Editing an antibody Fv against an SH3 domain-containing protein from Pseudonocardiaceae

The site on this bacterial SH3 domain-containing protein poses a problem of mixed chemistry. Its loops and strands carry histidines, both signs of charge and nonpolar side chains. An antibody has to cover the greasy parts without stranding a polar group away from water. The structures and outcomes here all come from computation, and no affinity has been measured.

Target sequence: MESSRIFAALGTVAAVLTWVNPPVAVAEPAGKEVPAAAACRQHAHSAKDPFNNGYPSKGSVPVRSAGPYADCRIDGYIDDSTRLHYHCYTTNDHGNTWTWVRVVGENIAGWVWDNNLKGNGSAVRC

Starting heavy-chain and light-chain variable domains: VH: QVQLLESGAELARPGASVKLSCKASGYTFTKSVLQWVRQRPGQGLEWIGAINPRTGETRYSQKFKGKATLTADTSSSTASMQLSSLASEDSAVYYCARLEPYDDYWGQGTSVTVSS VL: DIQMTQSPSSLSASLGGKVTITCKANQDIINEVAWYQHKPGKGPRLLIYYASSLGSGISSRFSGSGSGRDYSFSISNLEPEDAATYYCLQEEDAPWTFGGGTKLEIK

Folding the sequences together gives this model.
């Protein structure tokens, strides 16, 4: 039951597609004007924060490896029990700060909006 | 332009303390970590520690616990390192640095000489 | 703490040549290694970060490689200005640690 069940919820009735809801993603700043390719772009990062241990501040937080933008594809979800190693933070074109995180013990890494991280993410700019 | 301006050279006697400062400009002081590195004459680089100016949290190399104390004053955008109980082996050049993936920013170094 | 063993401690080489310096960590550091050049009277200069990525404005004569515990740094087409001491730095976990350094002399 770990797959997308949202499809089923849309079929209100007989021929029902049941969506498996992913954990509810917390709010992120919107990239309103932005299609994926033009707005979603990668930012440089590396492990430059000696205070690199962190946790998400919410129960379902999107991780986006392609760039620090809400329009970038979601590569996974993490929760407030997920131990992270931070690299550094960047400021995107909308003025929002995002931190590159690596999930300790898993192959999930990417950008997370700083307001979804305990302590507002990394202290070190990329 | 990011700049880190370190305090001037120090001459101290054994057993004394000195306080080195690192004045930051060209960026928001609370949005980056400052780190300290030293080099003794004829020796390699040694990482001393780091401070997060926003929270005051510090990390130290074990060798420098009890020797170095890092502080930051956000009102003046200045990080400081106090070196206590100075001995001749503390004679070195001390650097503050803001390390970034693209651009490292280093102070010019502060020479500390402990003369017996 | 993570320790970095850098080899060799000193090295002499001819102009136009190539040198390779190694660092070995006492545990896996997942490519979180930087390489620095340090000359007397100047602050250290970042050359390579994340094991193999060139720093800003750094010549491609400098290169890095490695994984796990074993990392290498090379300078090709040696120039007189390459005379310096070179350091690896692990950035996987605090306290961060430098290798012991390699003093490079150009003959």
């Amino acid at each position: 039951m770990e797959s997308s069940r949202i499809f089923a919820a849309l079929g209100t009735v007989a021929a029902v597609l049941t969506w498996v809801n992913p954990p509810v993603a917390v709010a992120e700043p919107a990239g309103k004007e932005v299609p994926a390719a033009a707005a979603c772009r990668q930012h440089a990062h590396s492990a430059k924060d000696p205070f690199n241990n962190g946790y998400p501040s919410k129960g379902s937080v999107p991780v986006r490896s392609a760039g620090p933008y809400a329009d970038c594809r979601i590569d996974g979800y993490i929760d407030d029990s997920t131990r992270l190693h931070y690299h550094c933070y960047t400021t995107n074109d909308h003025g929002n700060t995002w931190t590159w995180v690596r999930v300790v013990g898993e192959n999930i890494a990417g950008w997370v909006w700083d307001n979804n991280l305990k302590g507002n993410g990394s202290a070190v700019r990329c | 332009q990011v700049q880190l301006l370190e305090s001037g050279a120090e001459l101290a006697r054994p057993g004394a303390s000195v306080k080195l400062s690192c004045k930051a400009s060209g960026y928001t002081f609370t949005k980056s970590v400052l780190q300290w590195v030293r080099q003794r004459p004829g020796q390699g680089l040694e990482w001393i520690g780091a401070i997060n100016p926003r929270t005051g949290e510090t990390r130290y190399s074990q060798k420098f616990k009890g020797k170095a104390t890092l502080t930051a004053d956000t009102s003046s955008s200045t990080a400081s390192m106090q070196l206590s109980s100075l001995a001749s082996e503390d004679s070195a050049v001390y650097y503050c640095a803001r390390l970034e993936p693209y651009d490292d920013y280093w102070g010019q170094g502060t020479s500390v000489t402990v003369s017996s | 703490d993570i320790q970095m063993t850098q080899s060799p401690s000193s090295l002499s080489a001819s102009l136009g040549g190539k040198v390779t310096i190694t660092c070995k960590a006492n545990q896996d550091i997942i490519n979180e290694v930087a390489w620095y050049q340090h000359k007397p009277g100047k602050g250290p200069r970042l050359l390579i970060y994340y094991a193999s990525s060139l720093g800003s404005g750094i010549s491609s004569r400098f290169s890095g490689s490695g994984s796990g515990r074993d990392y290498s740094f090379s300078i090709s087409n040696l120039e007189p200005e390459d005379a310096a001491t070179y350091y690896c730095l692990q950035e996987e976990d605090a306290p961060w640690t430098f290798g012991g350094g390699t003093k490079l002399e150009i003959k």

Numbering runs sequentially along each chain and follows no antibody scheme. Each step is compared with the baseline, the best design so far. At first this is the starting Fv, which the model cannot place reliably on the target.

Step 1. Heavy-chain P101H replaces a CDR-H3 proline whose contacts are unknown. The sequence containing P101H is predicted to bind with about the same tightness. The histidine is modelled against target H45, S46, K48 and C126, with a hydrogen bond to S46. These contacts bring no clear gain, and the edit is dropped.

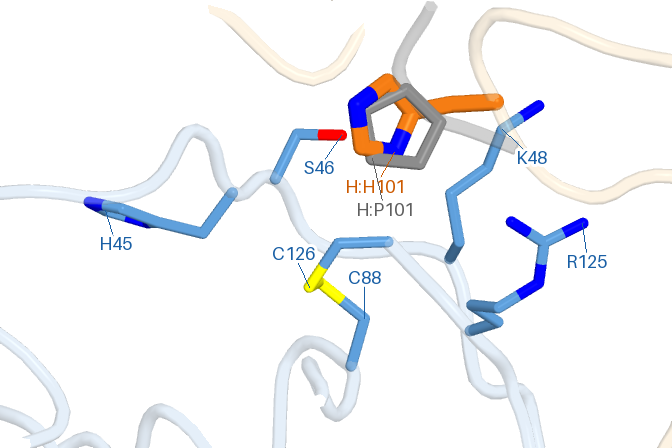
Heavy-chain P101H with target H45, S46, K48 and C126, showing the old side chain in gray, the new one in orange and the target's residues in blue. Here and below, any dashes link polar atoms that lie close in one sampled model; the text follows the consensus of the predictions, so the two can differ.

Step 2. Heavy-chain E100M exchanges a CDR-H3 acid, also without known partners, for a flexible nonpolar side chain. Under E100M, predicted binding is essentially unaffected. The placement stays uncertain, so little can be inferred about this position. The baseline keeps E100.

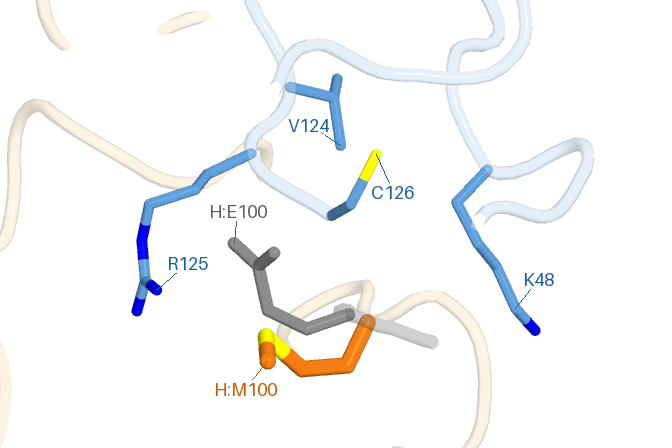
Heavy-chain E100M with target K48, V124, R125 and C126.

Step 3. Light-chain W96S removes a large CDR-L3 ring that has no dependable contacts to assign. The W96S variant shows roughly unchanged computed binding and is set aside. It too lacks a settled binding mode, and a tie between two unplaced designs says little about whether the ring is useful.

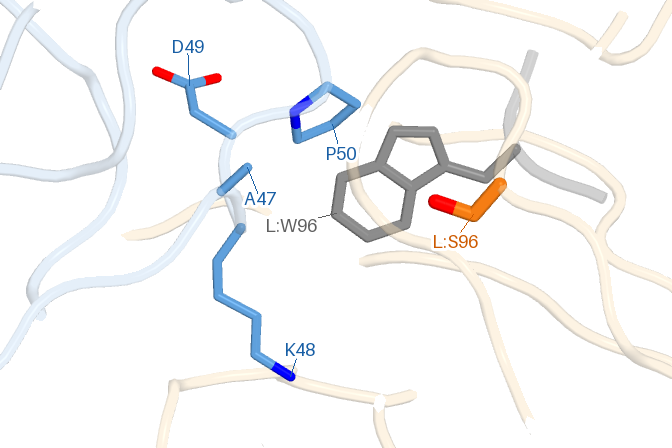
Light-chain W96S with target A47, K48, D49 and P50.

Step 4. Light-chain E32N puts a shorter, neutral amide in place of a CDR-L1 glutamate whose partners are undefined. The E32N variant is predicted to bind far more strongly and becomes the baseline. The Fv now has a defined position, with N32 resting against target A47 and hydrogen bonding to H87. A shorter polar side chain may fit here where glutamate cannot, though the edit changes both length and charge.

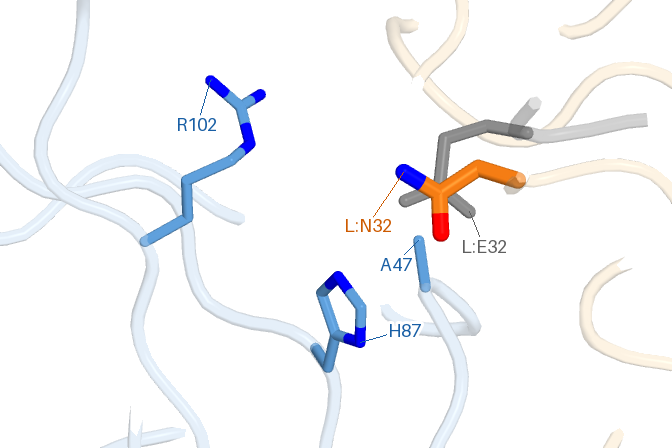
Light-chain E32N with target A47, H87 and R102.

Step 5. Heavy-chain T58R changes a CDR-H2 threonine that only grazes target F51. For predicted binding, T58R is about neutral. The arginine makes the same glancing contact, which suggests that this side chain contributes little to the interface. The baseline keeps T58.

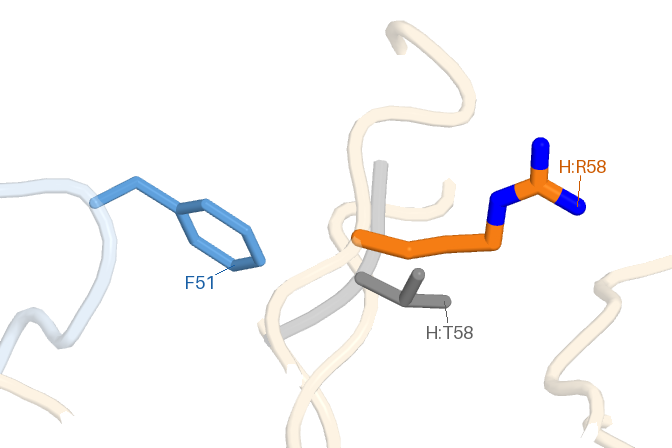
Heavy-chain T58R with target F51.

Step 6. Light-chain W96Y changes the tryptophan that now lies against target K48, D49 and P50. The sequence containing W96Y is computed to bind about as tightly. Tyrosine keeps the P50 contact and hydrogen bonds to the backbone of D49. Elsewhere, heavy-chain P101 reaches target S46 and light-chain A94 reaches P50. A smaller ring with a hydroxyl appears to be a fair trade, but W96 stays.

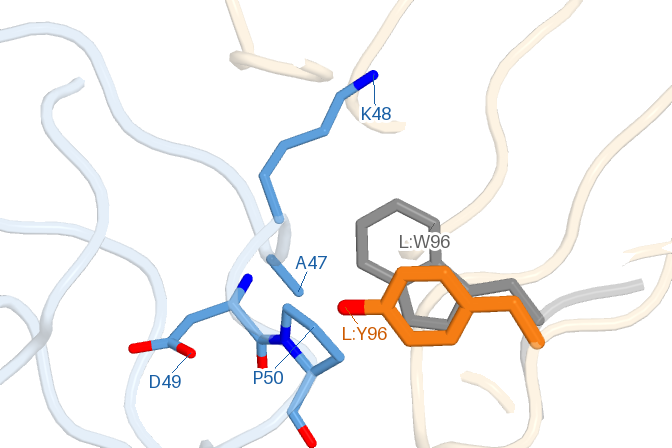
Light-chain W96Y with target K48, D49 and P50.

Step 7. Light-chain N32D puts a negative charge on the residue that touches target A47 and hydrogen bonds to H87. Under N32D, predicted binding is better, and the edit enters the baseline. Aspartate keeps both interactions, lies against H87 and adds a salt bridge to target R102. Heavy-chain P101 also gains contact with target S46. The trouble with the original glutamate was therefore probably its length, since the same charge helps on a shorter side chain.

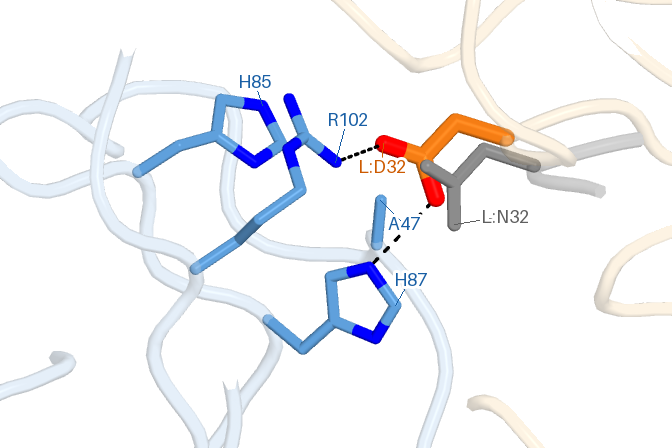
Light-chain N32D with target A47, H87 and R102.

Step 8. Light-chain W96V substitutes a small branched side chain for the ring covering target K48 and P50. The W96V variant shows sharply reduced binding in the prediction and is discarded. Valine holds no lasting contact with the target, and both heavy-chain P101 and light-chain Y50 lose target S46. This position seems to need the reach of an aromatic ring. Serine probably looked harmless in step 3 because there was no settled interface to damage.

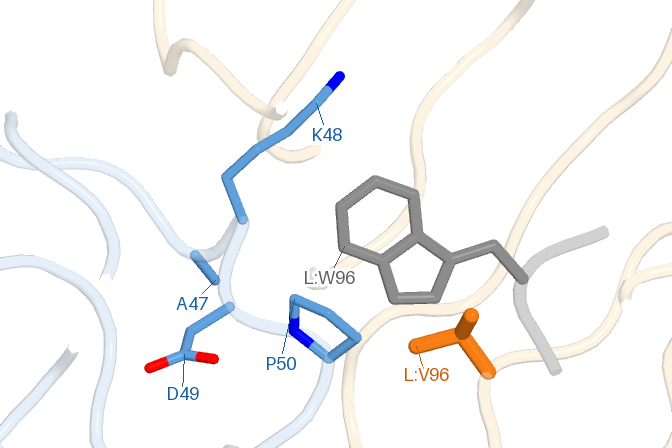
Light-chain W96V with target K48 and P50.

Step 9. Heavy-chain R59D reverses the charge of a CDR-H2 residue that leans on target F51. The R59D variant is expected to bind less strongly, so R59 stays. Aspartate still touches F51, and new contacts appear: heavy-chain Y102 meets target A44, light-chain E92 hydrogen bonds to target H85, and light-chain W96 meets target D49. These do not explain the loss. A carboxylate may simply be a poor neighbor for the nonpolar ring.

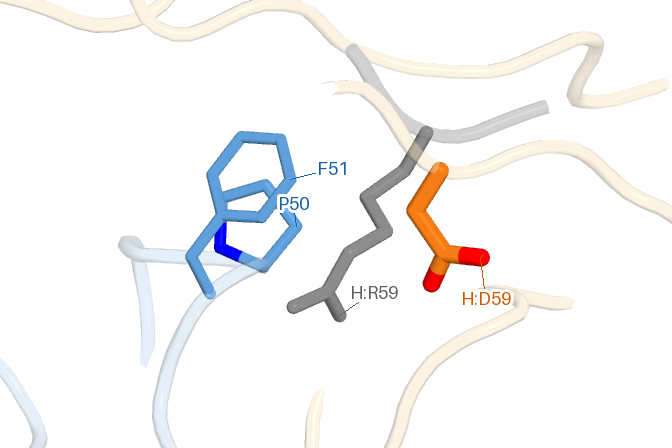
Heavy-chain R59D with target P50 and F51.

Step 10. Light-chain E91D shortens a CDR-L3 glutamate that sits against target A47 and K48 and forms a salt bridge with the lysine. For predicted binding, E91D is detrimental, and it is dropped. Aspartate retains only A47, and heavy-chain P101 loses target S46. New contacts with target A44 and H85 do not make up the difference. With one methylene fewer, the acid apparently cannot reach K48.

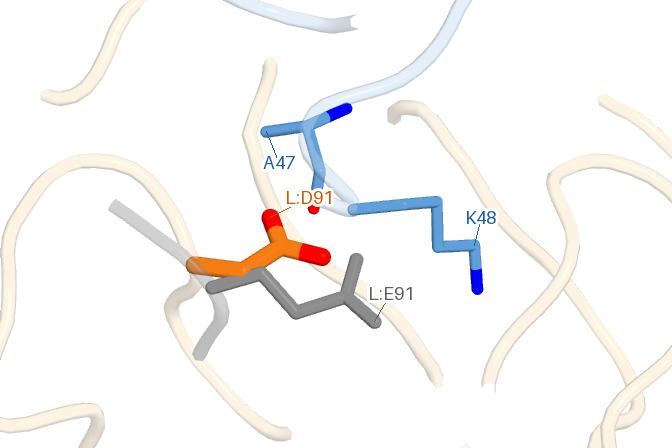
Light-chain E91D with target A47 and K48.

Step 11. Light-chain Y50L replaces a CDR-L2 tyrosine that spans target H45, S46 and H87. The sequence containing Y50L is predicted to bind more loosely and is not kept. Leucine just brushes the two histidines, and heavy-chain P101 loses target S46, although other residues pick up target A44, D49 and H85. A broad, flat ring probably covers this polar patch better than a branched aliphatic group.

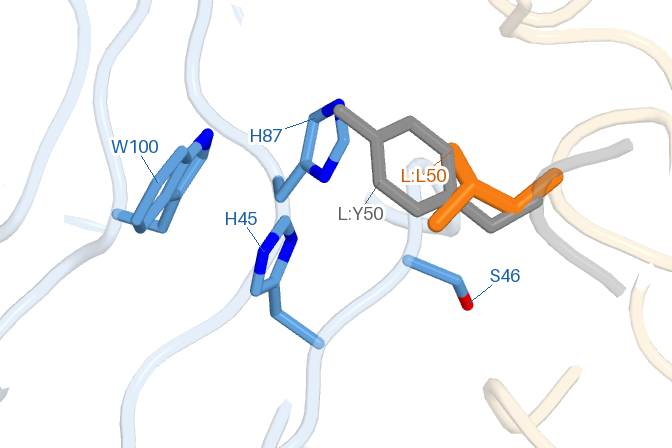
Light-chain Y50L with target H45, S46 and H87.

Step 12. Light-chain E91K places a positive charge where glutamate contacts target A47 and pairs with K48. Under E91K, computed binding is far worse, and the baseline stands. The model can no longer position the Fv with confidence. The likely cause is that a salt bridge gives way to repulsion between two lysines.

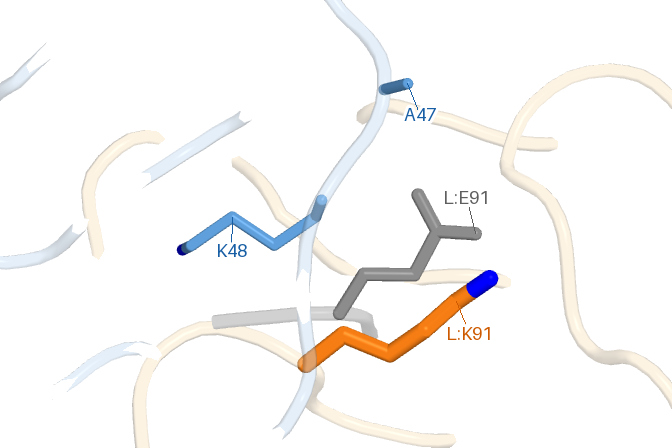
Light-chain E91K with target A47 and K48.

Step 13. Light-chain E91N swaps that same partner of target A47 and K48 for a short, neutral amide. The E91N variant shows reduced predicted binding and is set aside. Asparagine touches A47 and hydrogen bonds to its backbone, but the salt bridge is gone. So are the hydrogen bond from light-chain Y36 to target K48 and two contacts with target S46. New heavy-chain contacts with target A44, K48 and P50 do not compensate. Together, the three edits at position 91 suggest that both length and negative charge are needed.

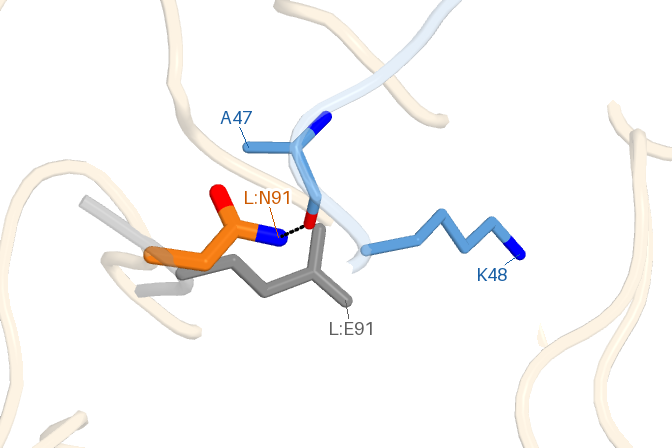
Light-chain E91N with target A47 and K48.

Step 14. Heavy-chain R59V puts a small hydrophobic residue in place of the arginine beside target F51. The R59V variant is modelled to bind about as strongly, and the baseline keeps R59. Valine maintains the F51 contact, while light-chain A94 gains one with target P50. Positive charge thus seems dispensable here, and the loss in step 9 more likely comes from adding an acid.

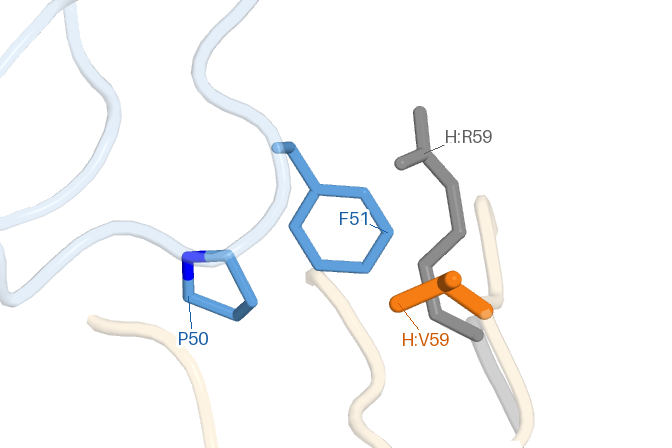
Heavy-chain R59V with target P50 and F51.

Step 15. Light-chain A34N enlarges a CDR-L1 alanine at the edge of contact with target K48. For predicted binding, A34N is highly detrimental, so A34 stays. Asparagine is no more engaged with K48. Heavy-chain P101 loses target S46, while heavy-chain Y102 gains target A44 and light-chain W96 gains target D49. These shifts hardly account for so large a loss. One possibility is that the amide crowds the residues around the lysine.

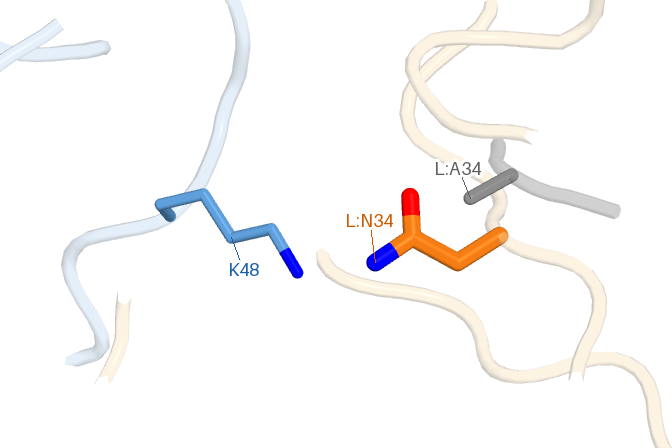
Light-chain A34N with target K48.

Step 16. Heavy-chain A50I adds bulk to a CDR-H2 alanine nestled against target P50 and F51. The sequence containing A50I is computed to bind much more loosely and is discarded. Isoleucine touches both residues, but heavy-chain V33 loses target P50, light-chain Y50 loses target S46, and light-chain E91 no longer lies closely against target K48. The larger side chain probably holds the whole target loop away from the Fv.

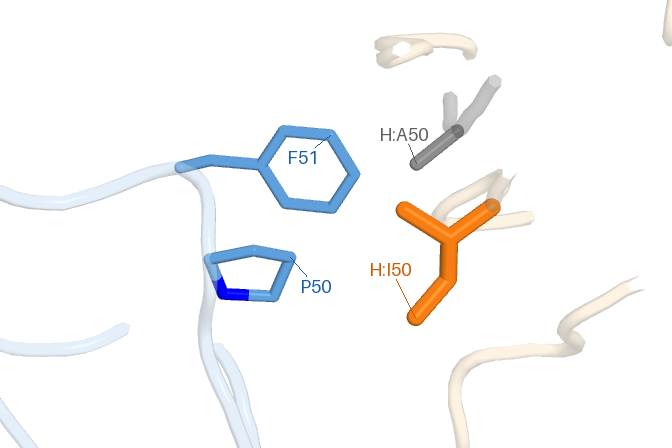
Heavy-chain A50I with target P50 and F51.

Step 17. Heavy-chain P101T replaces the proline that now contacts target H45, S46, K48, C88 and C126. Under P101T, predicted binding is far better, and the variant becomes the baseline. Threonine sits against target A44, H45 and C126, hydrogen bonds to both the side chain and backbone of S46, and makes a backbone-to-backbone hydrogen bond with C126. Heavy-chain E100 now rests on target R125, and heavy-chain Y102 meets target A44 and hydrogen bonds to its backbone. The hydrogen bond from light-chain Y36 to target K48 is lost.

Removing proline frees a backbone NH, and threonine adds a compact hydroxyl, which together may let CDR-H3 settle onto the target. Histidine also frees that NH yet gives no gain in step 1. It is bulkier and was tried before position 32 changed, so either difference could matter.

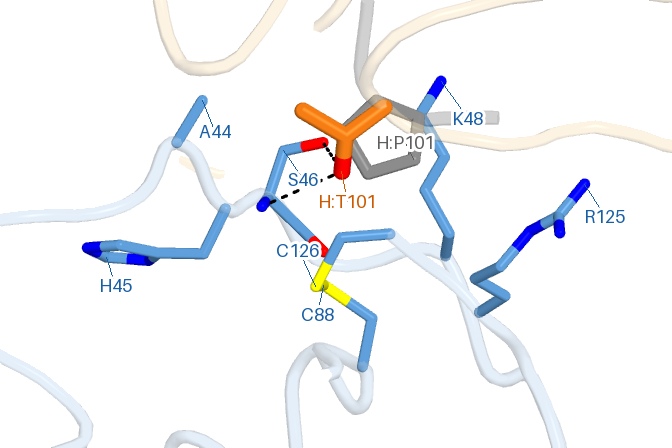
Heavy-chain P101T with target A44, H45, S46 and C126.

The best design carries light-chain E32D, reached through asparagine, and heavy-chain P101T. It has a confidently modelled interface and far better predicted binding than the start.

Final sequence: VH: QVQLLESGAELARPGASVKLSCKASGYTFTKSVLQWVRQRPGQGLEWIGAINPRTGETRYSQKFKGKATLTADTSSSTASMQLSSLASEDSAVYYCARLETYDDYWGQGTSVTVSS VL: DIQMTQSPSSLSASLGGKVTITCKANQDIINDVAWYQHKPGKGPRLLIYYASSLGSGISSRFSGSGSGRDYSFSISNLEPEDAATYYCLQEEDAPWTFGGGTKLEIK

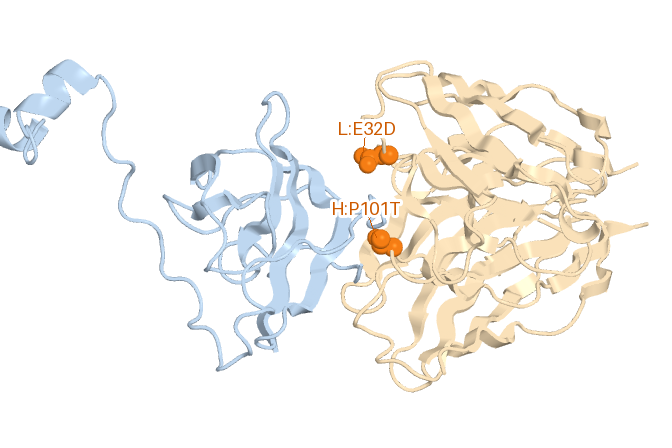
The whole final complex, with the target in pale blue, the binder in pale orange and the side chains that differ from the start as orange spheres.

For this target, the predictions favor a close fit around the loop from A44 to F51, with two acids of particular lengths. Light-chain position 32 does best with aspartate, which engages target H87 and R102. Light-chain position 91 does best with glutamate, which reaches target K48. Heavy-chain position 101 favors threonine, with hydrogen bonds to target S46 and C126. Aromatic rings are preferred at light-chain position 50, over target H45, S46 and H87, and at light-chain position 96, where tryptophan or tyrosine covers target P50. The final model also pairs heavy-chain E100 with target R125 and light-chain E92 with target R102, though no step tests these salt bridges directly.

The predictions also favor keeping alanine at heavy-chain position 50 and light-chain position 34, where the larger residues tried are very costly. Heavy-chain position 58 tolerates arginine, and heavy-chain position 59 accepts arginine or valine but disfavors aspartate. The other changes to avoid are a longer acid at light-chain position 32, loss of either aromatic ring, and a shortened, neutral or especially a positive partner for target K48.